The target is a transcriptional regulator from Bacillales.

Target sequence: MGIFRETKKNTLTAAEVSALWLQYMGDSMAICMYKYFLKIVEDEEIKQIIERSLQLAESHIAKIPKILKSANFQVPIGFTEKDVNLKAPRLFSDQYILFYSYIMTIHGLTAYSLAVTNTERKDIQDYFFECTVTSKELFQQIVALSKTHPNFSSVPGIPSSAGGEFIESTGIISNLIGDKRPLNSSELSTIFFNSKKTGFIMSLSLAFSQVAKLEEVRNFMLKNVKLAEKDVQSFDSILQQEHLPVPERWDAEITEATVSPFSDKLLMFHAAFLVNAALSYYGAALGSSFRSDIILNYYTVFNHAMEAGMMCYKIMVKHGWMEKQPEAIDRKSLAQGPEK

Starting minibinder sequence: SLPATMGATAKYMGNLFYNLLLATFKDKDSKEFKDFEKAYKDLIDATDKLLDLLAQPGADPQDILKRLQDVQKEFNNFQANIFTLFDIMKAQS

A model of the two together, with the target as the first chain:
């Protein structure tokens, strides 16, 4: 009895390894981004947000290696000072830096809250819960500041309900191909947020296309702008058909700089991270959508994300930029012998 | 990982649309519905082959890329079949 307890206290599950490994990769990239932002930002309130964001990311990078090493896992290489040029010209406006923080903190919160429920060791659960709490506090500050800026778009409100109504037994066919009902609260919010997130991908890819050192990376970023442009139009057309506001676009907040603040490895990892996130939340959004135009639209935008994902994989593997996660026990190799 | 996400979510998307049209499309003996079912089975086969490859130790990145290309191709083909069935349903209403 005691032997199993002692042994389990010193090990990590696959889910615990994955969560820690992925956070290290993301936070090491974020440190490069935030250090560069602190060199160019002029607005003091935005600067304070980025200073806090950097402080949190650095605290994570200090803690994660200790946990991984205690279980005999190698710390990933991730991103280092070699991946950022702190002397590069301003590529982003201060308002874009705030918008970047808004979107990336959403992604961080989503990942941390999932990690709390995917982990079993108390110290790791406590660690990820603390990441969730500090990121929620940061997100509240980001939202409060963003609402004082003219470029921030809130999700539209909906009319108050007078009472409970139940869905009537109408044919599924009339819901799929008949006259469209108004968007419900889930559909509206999901489309609005996906338009906002896709607009972020579009503007970030535009910035990266201007500065990428390798032509192959630049061509990918330009293709990703085109795909995101189609997707933004698809989401926005649904909102516009309902006479609803669309999220603001951020392309004008990218400067004319052509000297890269980041390595091409970082640019491609950042794009792959966002494509992976898009695949996940398009799948989730489809499951909560009931109108056929919305459902067909999510298939189309998912297909575009698949195309971008395949291009990311191909480029990153070609250049040796795809760092390998730790793998499960190789039962097939053990059955063949140790030196195969 | 990105390839695993692509395979798993493409399979999930395929299942949702297959079950939706299985429940709503009436002429299941039509050529168009049989083509749709074949496209679905081809998509599932492609996603299963990708996911099986990713479960193998030391999978060759070029083999993974080929499986990803197969998944994308079948996902596009399945999309065309979905749109065909919706067009038929609209024309009949």

All structures here, and all verdicts on whether a substitution helps, harms or preserves binding, are computed rather than measured.

## Mutant 1: Y12→F

Y12→F leaves the prediction about where it was, so the starting design stays. In the binder's first helix, Y12 rests against target G283, which phenylalanine only grazes. The tyrosine hydroxyl appears to add little.

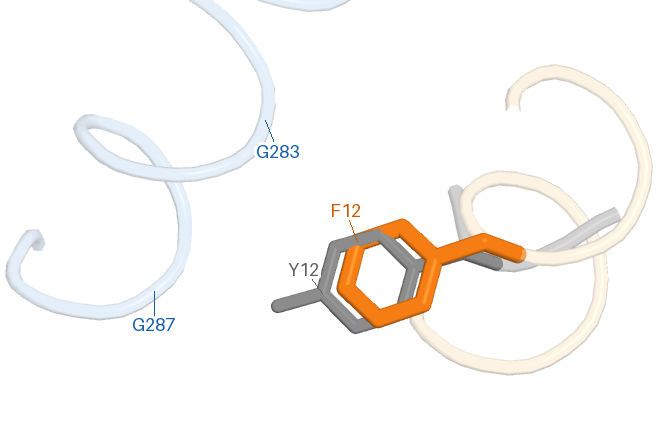
Y12→F near target G283 and G287, with the old side chain gray, the new one orange and target residues blue. These views use one predicted model apiece and draw its polar contacts as dashes; the discussion ignores those that don't recur across predictions.

## Mutant 2: M13→L/L20→F

With M13→L/L20→F, both in helix 1, the design is less likely to bind, by the model, and the pair is dropped. Binder M13 touches target L286, Y299 and F302; the shorter, branched leucine misses Y299. F20 meets target L176 as L20 did, but binder F86 loses its own contact with that residue. Either substitution could be responsible.

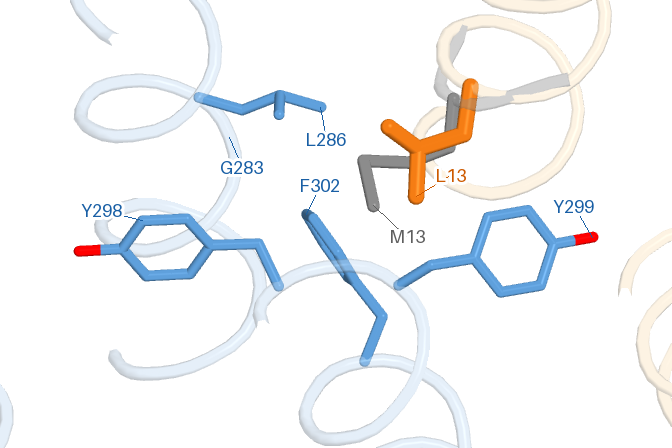
M13→L among target G283, L286, Y298, Y299 and F302.

## Mutant 3: F83→K

F83→K comes out ahead in the prediction and becomes the best design so far. Both side chains reach from helix 3 to target L296. Lysine can lay its carbon chain on a leucine while its charged tip stays in water, which may suit this spot better than a wholly nonpolar ring.

Elsewhere, binder L2, M6 and A10 gain contacts with target V275, L279 and F302, respectively, while binder L68, Q69 and F75 give up some interactions. No single contact clearly explains the gain.

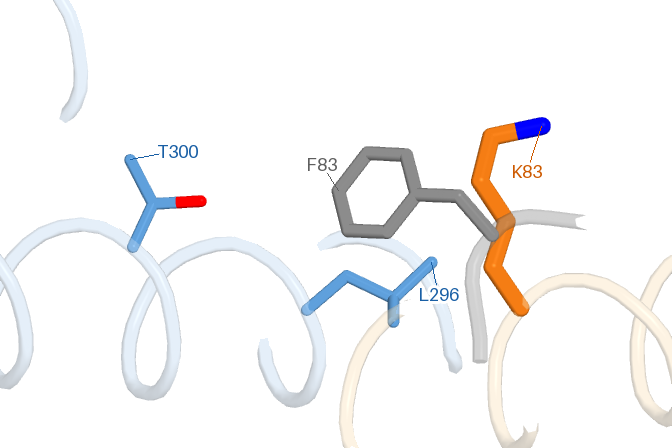
F83→K beside target L296 and T300.

## Mutant 4: M13→Y/I82→M

The modelled interface deteriorates sharply with M13→Y/I82→M, and neither is kept. In the best design so far, M13 lies against target G283, L286, Y299 and F302, and its backbone hydrogen-bonds to Y299. Tyrosine finds a hydrogen bond to the backbone of target Y282 but loses both links to Y299. In helix 3, M82 preserves the contact I82 made with target Y299. A rigid ring fitting poorly at binder position 13 is thus a plausible cause, though it is not tested alone.

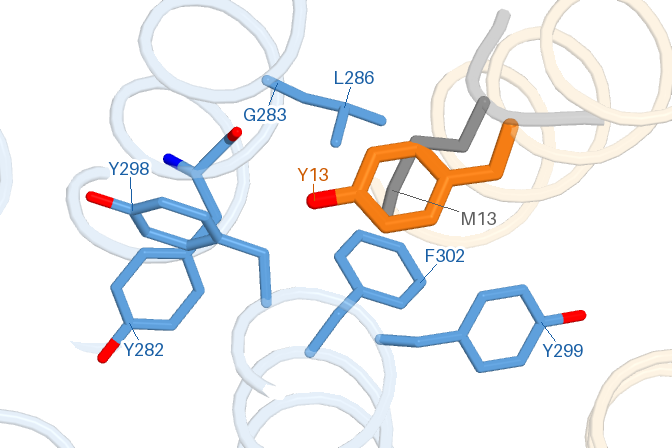
M13→Y among target Y282, G283, L286, Y298, Y299 and F302.

## Mutant 5: P57→N

P57→N makes no clear difference to the prediction and is not carried forward. This binder loop proline touches target D330, and asparagine keeps the contact while adding a hydrogen bond. Such a bond may do little more than replace those both partners could make with water.

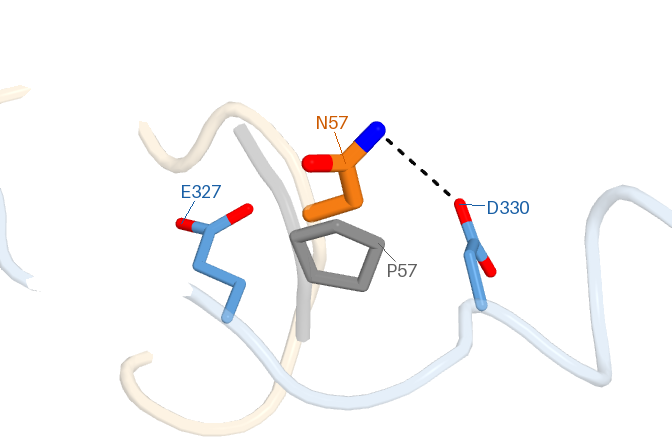
P57→N near target E327 and D330.

## Mutant 6: Q72→S/F78→I

The helix 3 pair Q72→S/F78→I comes out behind in the prediction and is set aside. Binder Q72 hydrogen-bonds to target N303 and lies along M306 and M310, whereas serine retains only M310. I78 still meets target Y299, as F78 did. Other helix 3 residues gain contacts and helix 1 loses some. Serine's short reach may be the problem, but removing the ring at binder position 78 could also contribute.

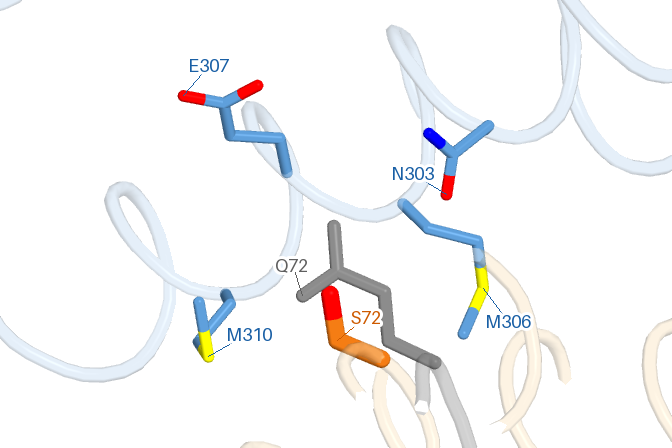
Q72→S facing target N303, M306, E307 and M310.

## Mutant 7: G58→N

By the model, G58→N is about as likely to bind as the best design so far, which keeps its glycine. This binder loop position brushes target E327 before the substitution and target K324 after it, so the added side chain finds little to hold.

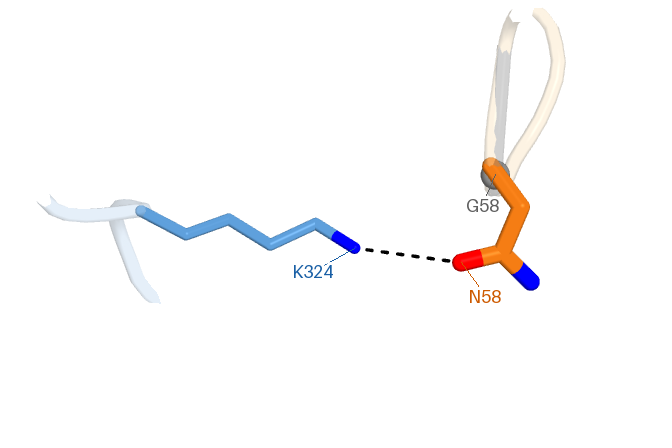
G58→N near target K324.

## Mutant 8: Q72→N

Q72→N makes the design less likely to bind, by the model, so glutamine stays. Asparagine carries the same amide on a chain one carbon shorter. It loses the hydrogen bond to target N303 and only skims M306 and M310. Contacts also shift farther away, including loss of the backbone bond from binder M13 to target Y299. Because this substitution is made alone, it gives firmer support to the idea that binder position 72 needs length.

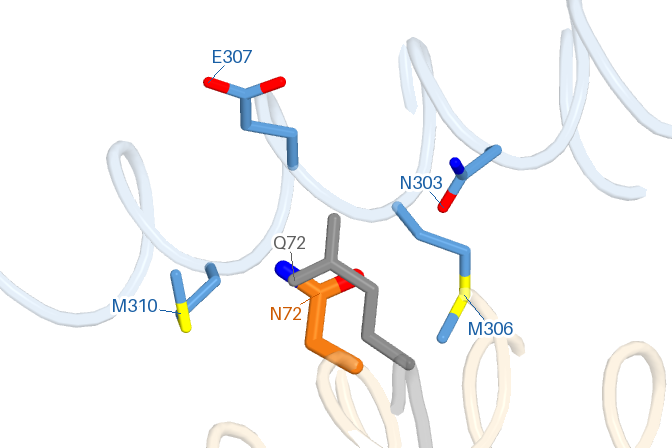
Q72→N facing target N303, M306, E307 and M310.

## Mutant 9: L68→Y/K83→H

L68→Y/K83→H, both in helix 3, comes out level in the prediction and is not adopted. Binder L68 touches target M310; tyrosine also reaches M306 and G309 and hydrogen-bonds to the backbone of M306 and M310. Losses elsewhere, including the bond from binder Q72 to target N303, may offset these additions. H83 keeps lysine's contact with target L296, consistent with a polar side chain suiting that site.

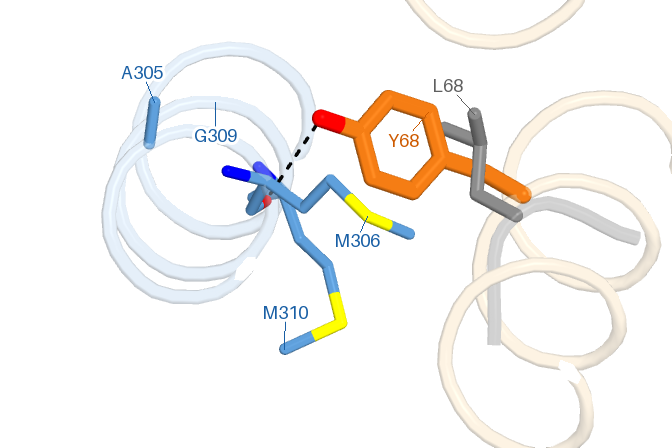
L68→Y against target A305, M306, G309 and M310.

## Mutant 10: F17→T/L68→M

With F17→T/L68→M the modelled interface improves, and both join K83 in the best design so far. In helix 1, F17 lies against target L286, I295 and Y299. The smaller threonine keeps only Y299, but its hydroxyl can pair with that of tyrosine, and a hydrogen bond appears. In helix 3, flexible M68 touches target Y313 as well as M310.

Binder L2, T5 and T24 also gain contacts, while M6 and F75 lose some. The new bond, methionine's longer reach or both could account for the improvement; this mutant cannot separate them.

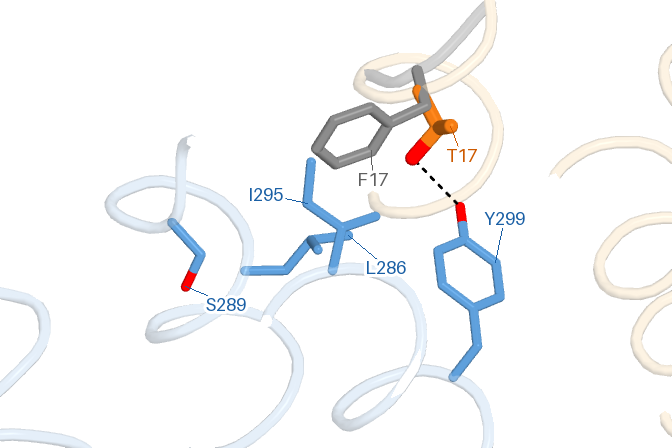
F17→T among target L286, S289, I295 and Y299.

## Mutant 11: L16→S

The prediction holds steady with L16→S, and leucine is retained. Serine nearly loses the contact that L16 makes from helix 1 to target L286, suggesting that this particular hydrophobic contact carries little weight.

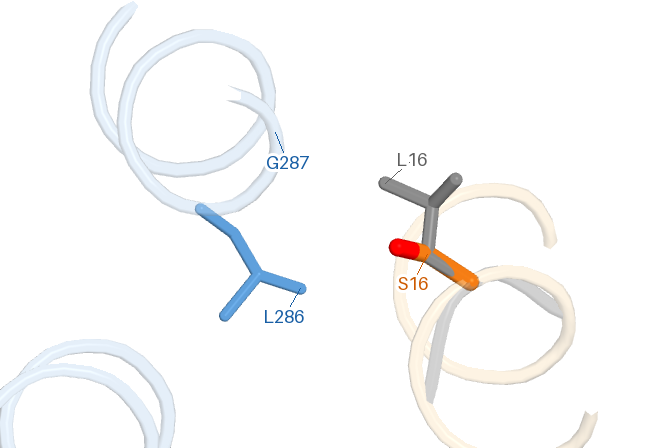
L16→S beside target L286 and G287.

## Mutant 12: P61→W

P61→W lands neither ahead nor behind in the prediction, so proline remains. Early in binder helix 3, both residues meet target Y313 and V317. The much larger ring picks up no new partner, which may be why its bulk brings no benefit.

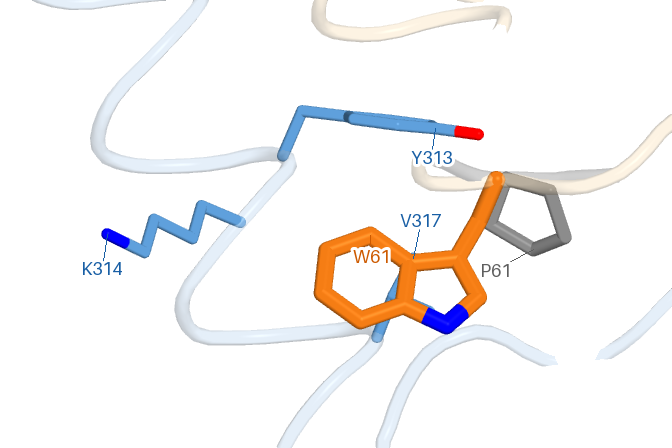
P61→W beside target Y313, K314 and V317.

## Mutant 13: L2→V

The modelled interface fares about the same with L2→V, which is not kept. At the start of helix 1, L2 touches target A272, V275, N276 and G309. Valine loses A272 and V275, while its backbone gains a hydrogen bond to N276. These changes may balance, or may each be minor.

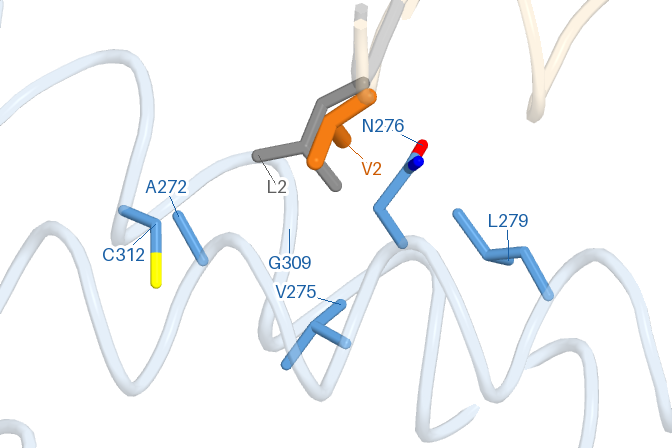
L2→V among target A272, V275, N276, L279, G309 and C312.

## Mutant 14: T24→V/Q72→R

T24→V/Q72→R leaves predicted binding essentially unchanged, and the best design so far stands. In helix 1, valine loosens the contacts T24 made with target I173 and L176. Binder R72 preserves glutamine's bond to target N303 and its contacts with M306 and M310, and adds a salt bridge to E307. This fits a preference for a long polar side chain, though the salt bridge brings no net gain alongside V24.

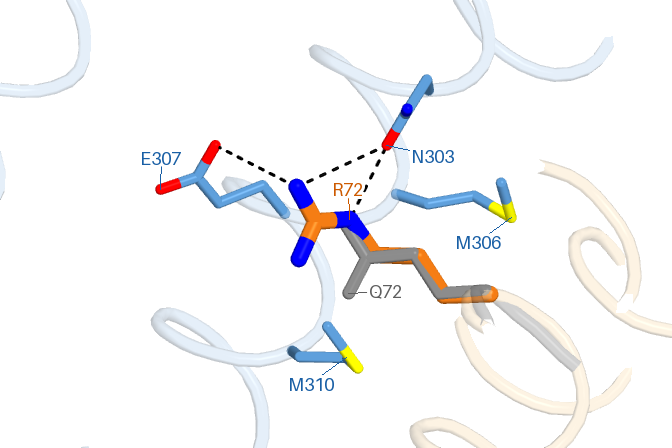
Q72→R facing target N303, M306, E307 and M310.

## Mutant 15: V71→L

V71→L is no more or less likely to bind, by the model, and is left out. In helix 3, V71 only grazes target M306, and leucine makes no lasting target contact. The position appears peripheral.

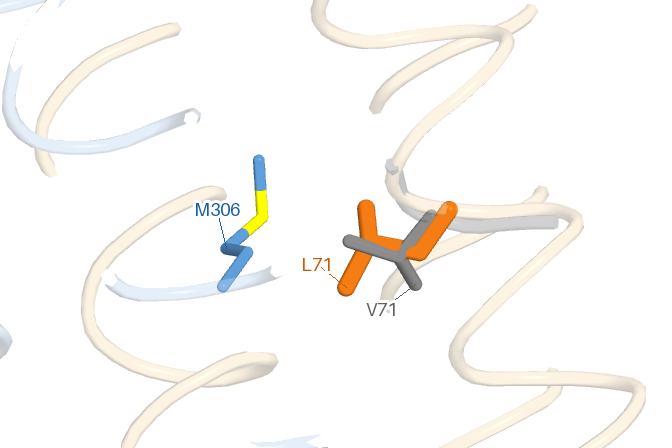
V71→L near target M306.

## The best design and what the target favors

The best design overall carries F17→T/L68→M/F83→K. It comes out far ahead of the starting design in the prediction, and its interface is modelled with confidence.

Final sequence: SLPATMGATAKYMGNLTYNLLLATFKDKDSKEFKDFEKAYKDLIDATDKLLDLLAQPGADPQDILKRMQDVQKEFNNFQANIKTLFDIMKAQS

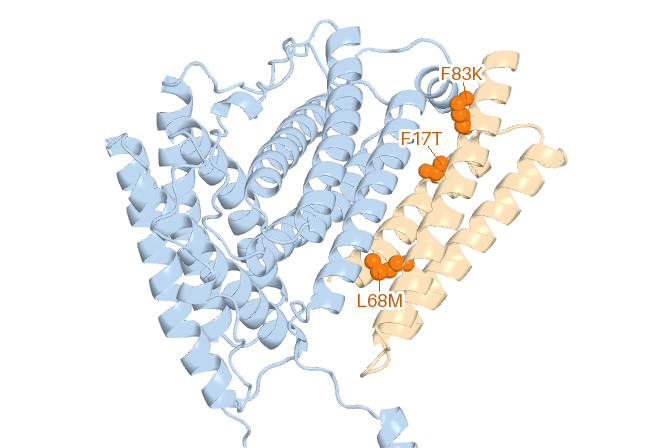
The final complex, with the target pale blue, the binder pale orange and the side chains that differ from the start as orange spheres.

The predictions favor a binder that lays helices 1 and 3 along a largely hydrophobic target surface and offers hydrogen bonds to its polar residues. Target Y299 is central, surrounded by binder M13, T17, F75, F78, Q79 and I82. Binder T5 bonds to target N276, binder Q79 to target T300, and binder Q72 and N76 to target N303. Several of these positions are never varied, so their importance is inferred from structure alone.

On the binder, the model favors flexible methionine at 13 and a long polar side chain at 72, with arginine apparently tolerated in place of glutamine. It prefers lysine to phenylalanine at 83, and favors small, hydrogen-bonding threonine at 17 together with methionine at 68.

The predictions argue against shortening binder residue 72 and, on the evidence of paired substitutions, against leucine or tyrosine at 13, both of which lose target Y299. They show no clear reward for extra bulk at binder positions 61 and 71, or for asparagine in the loop at 57 or 58.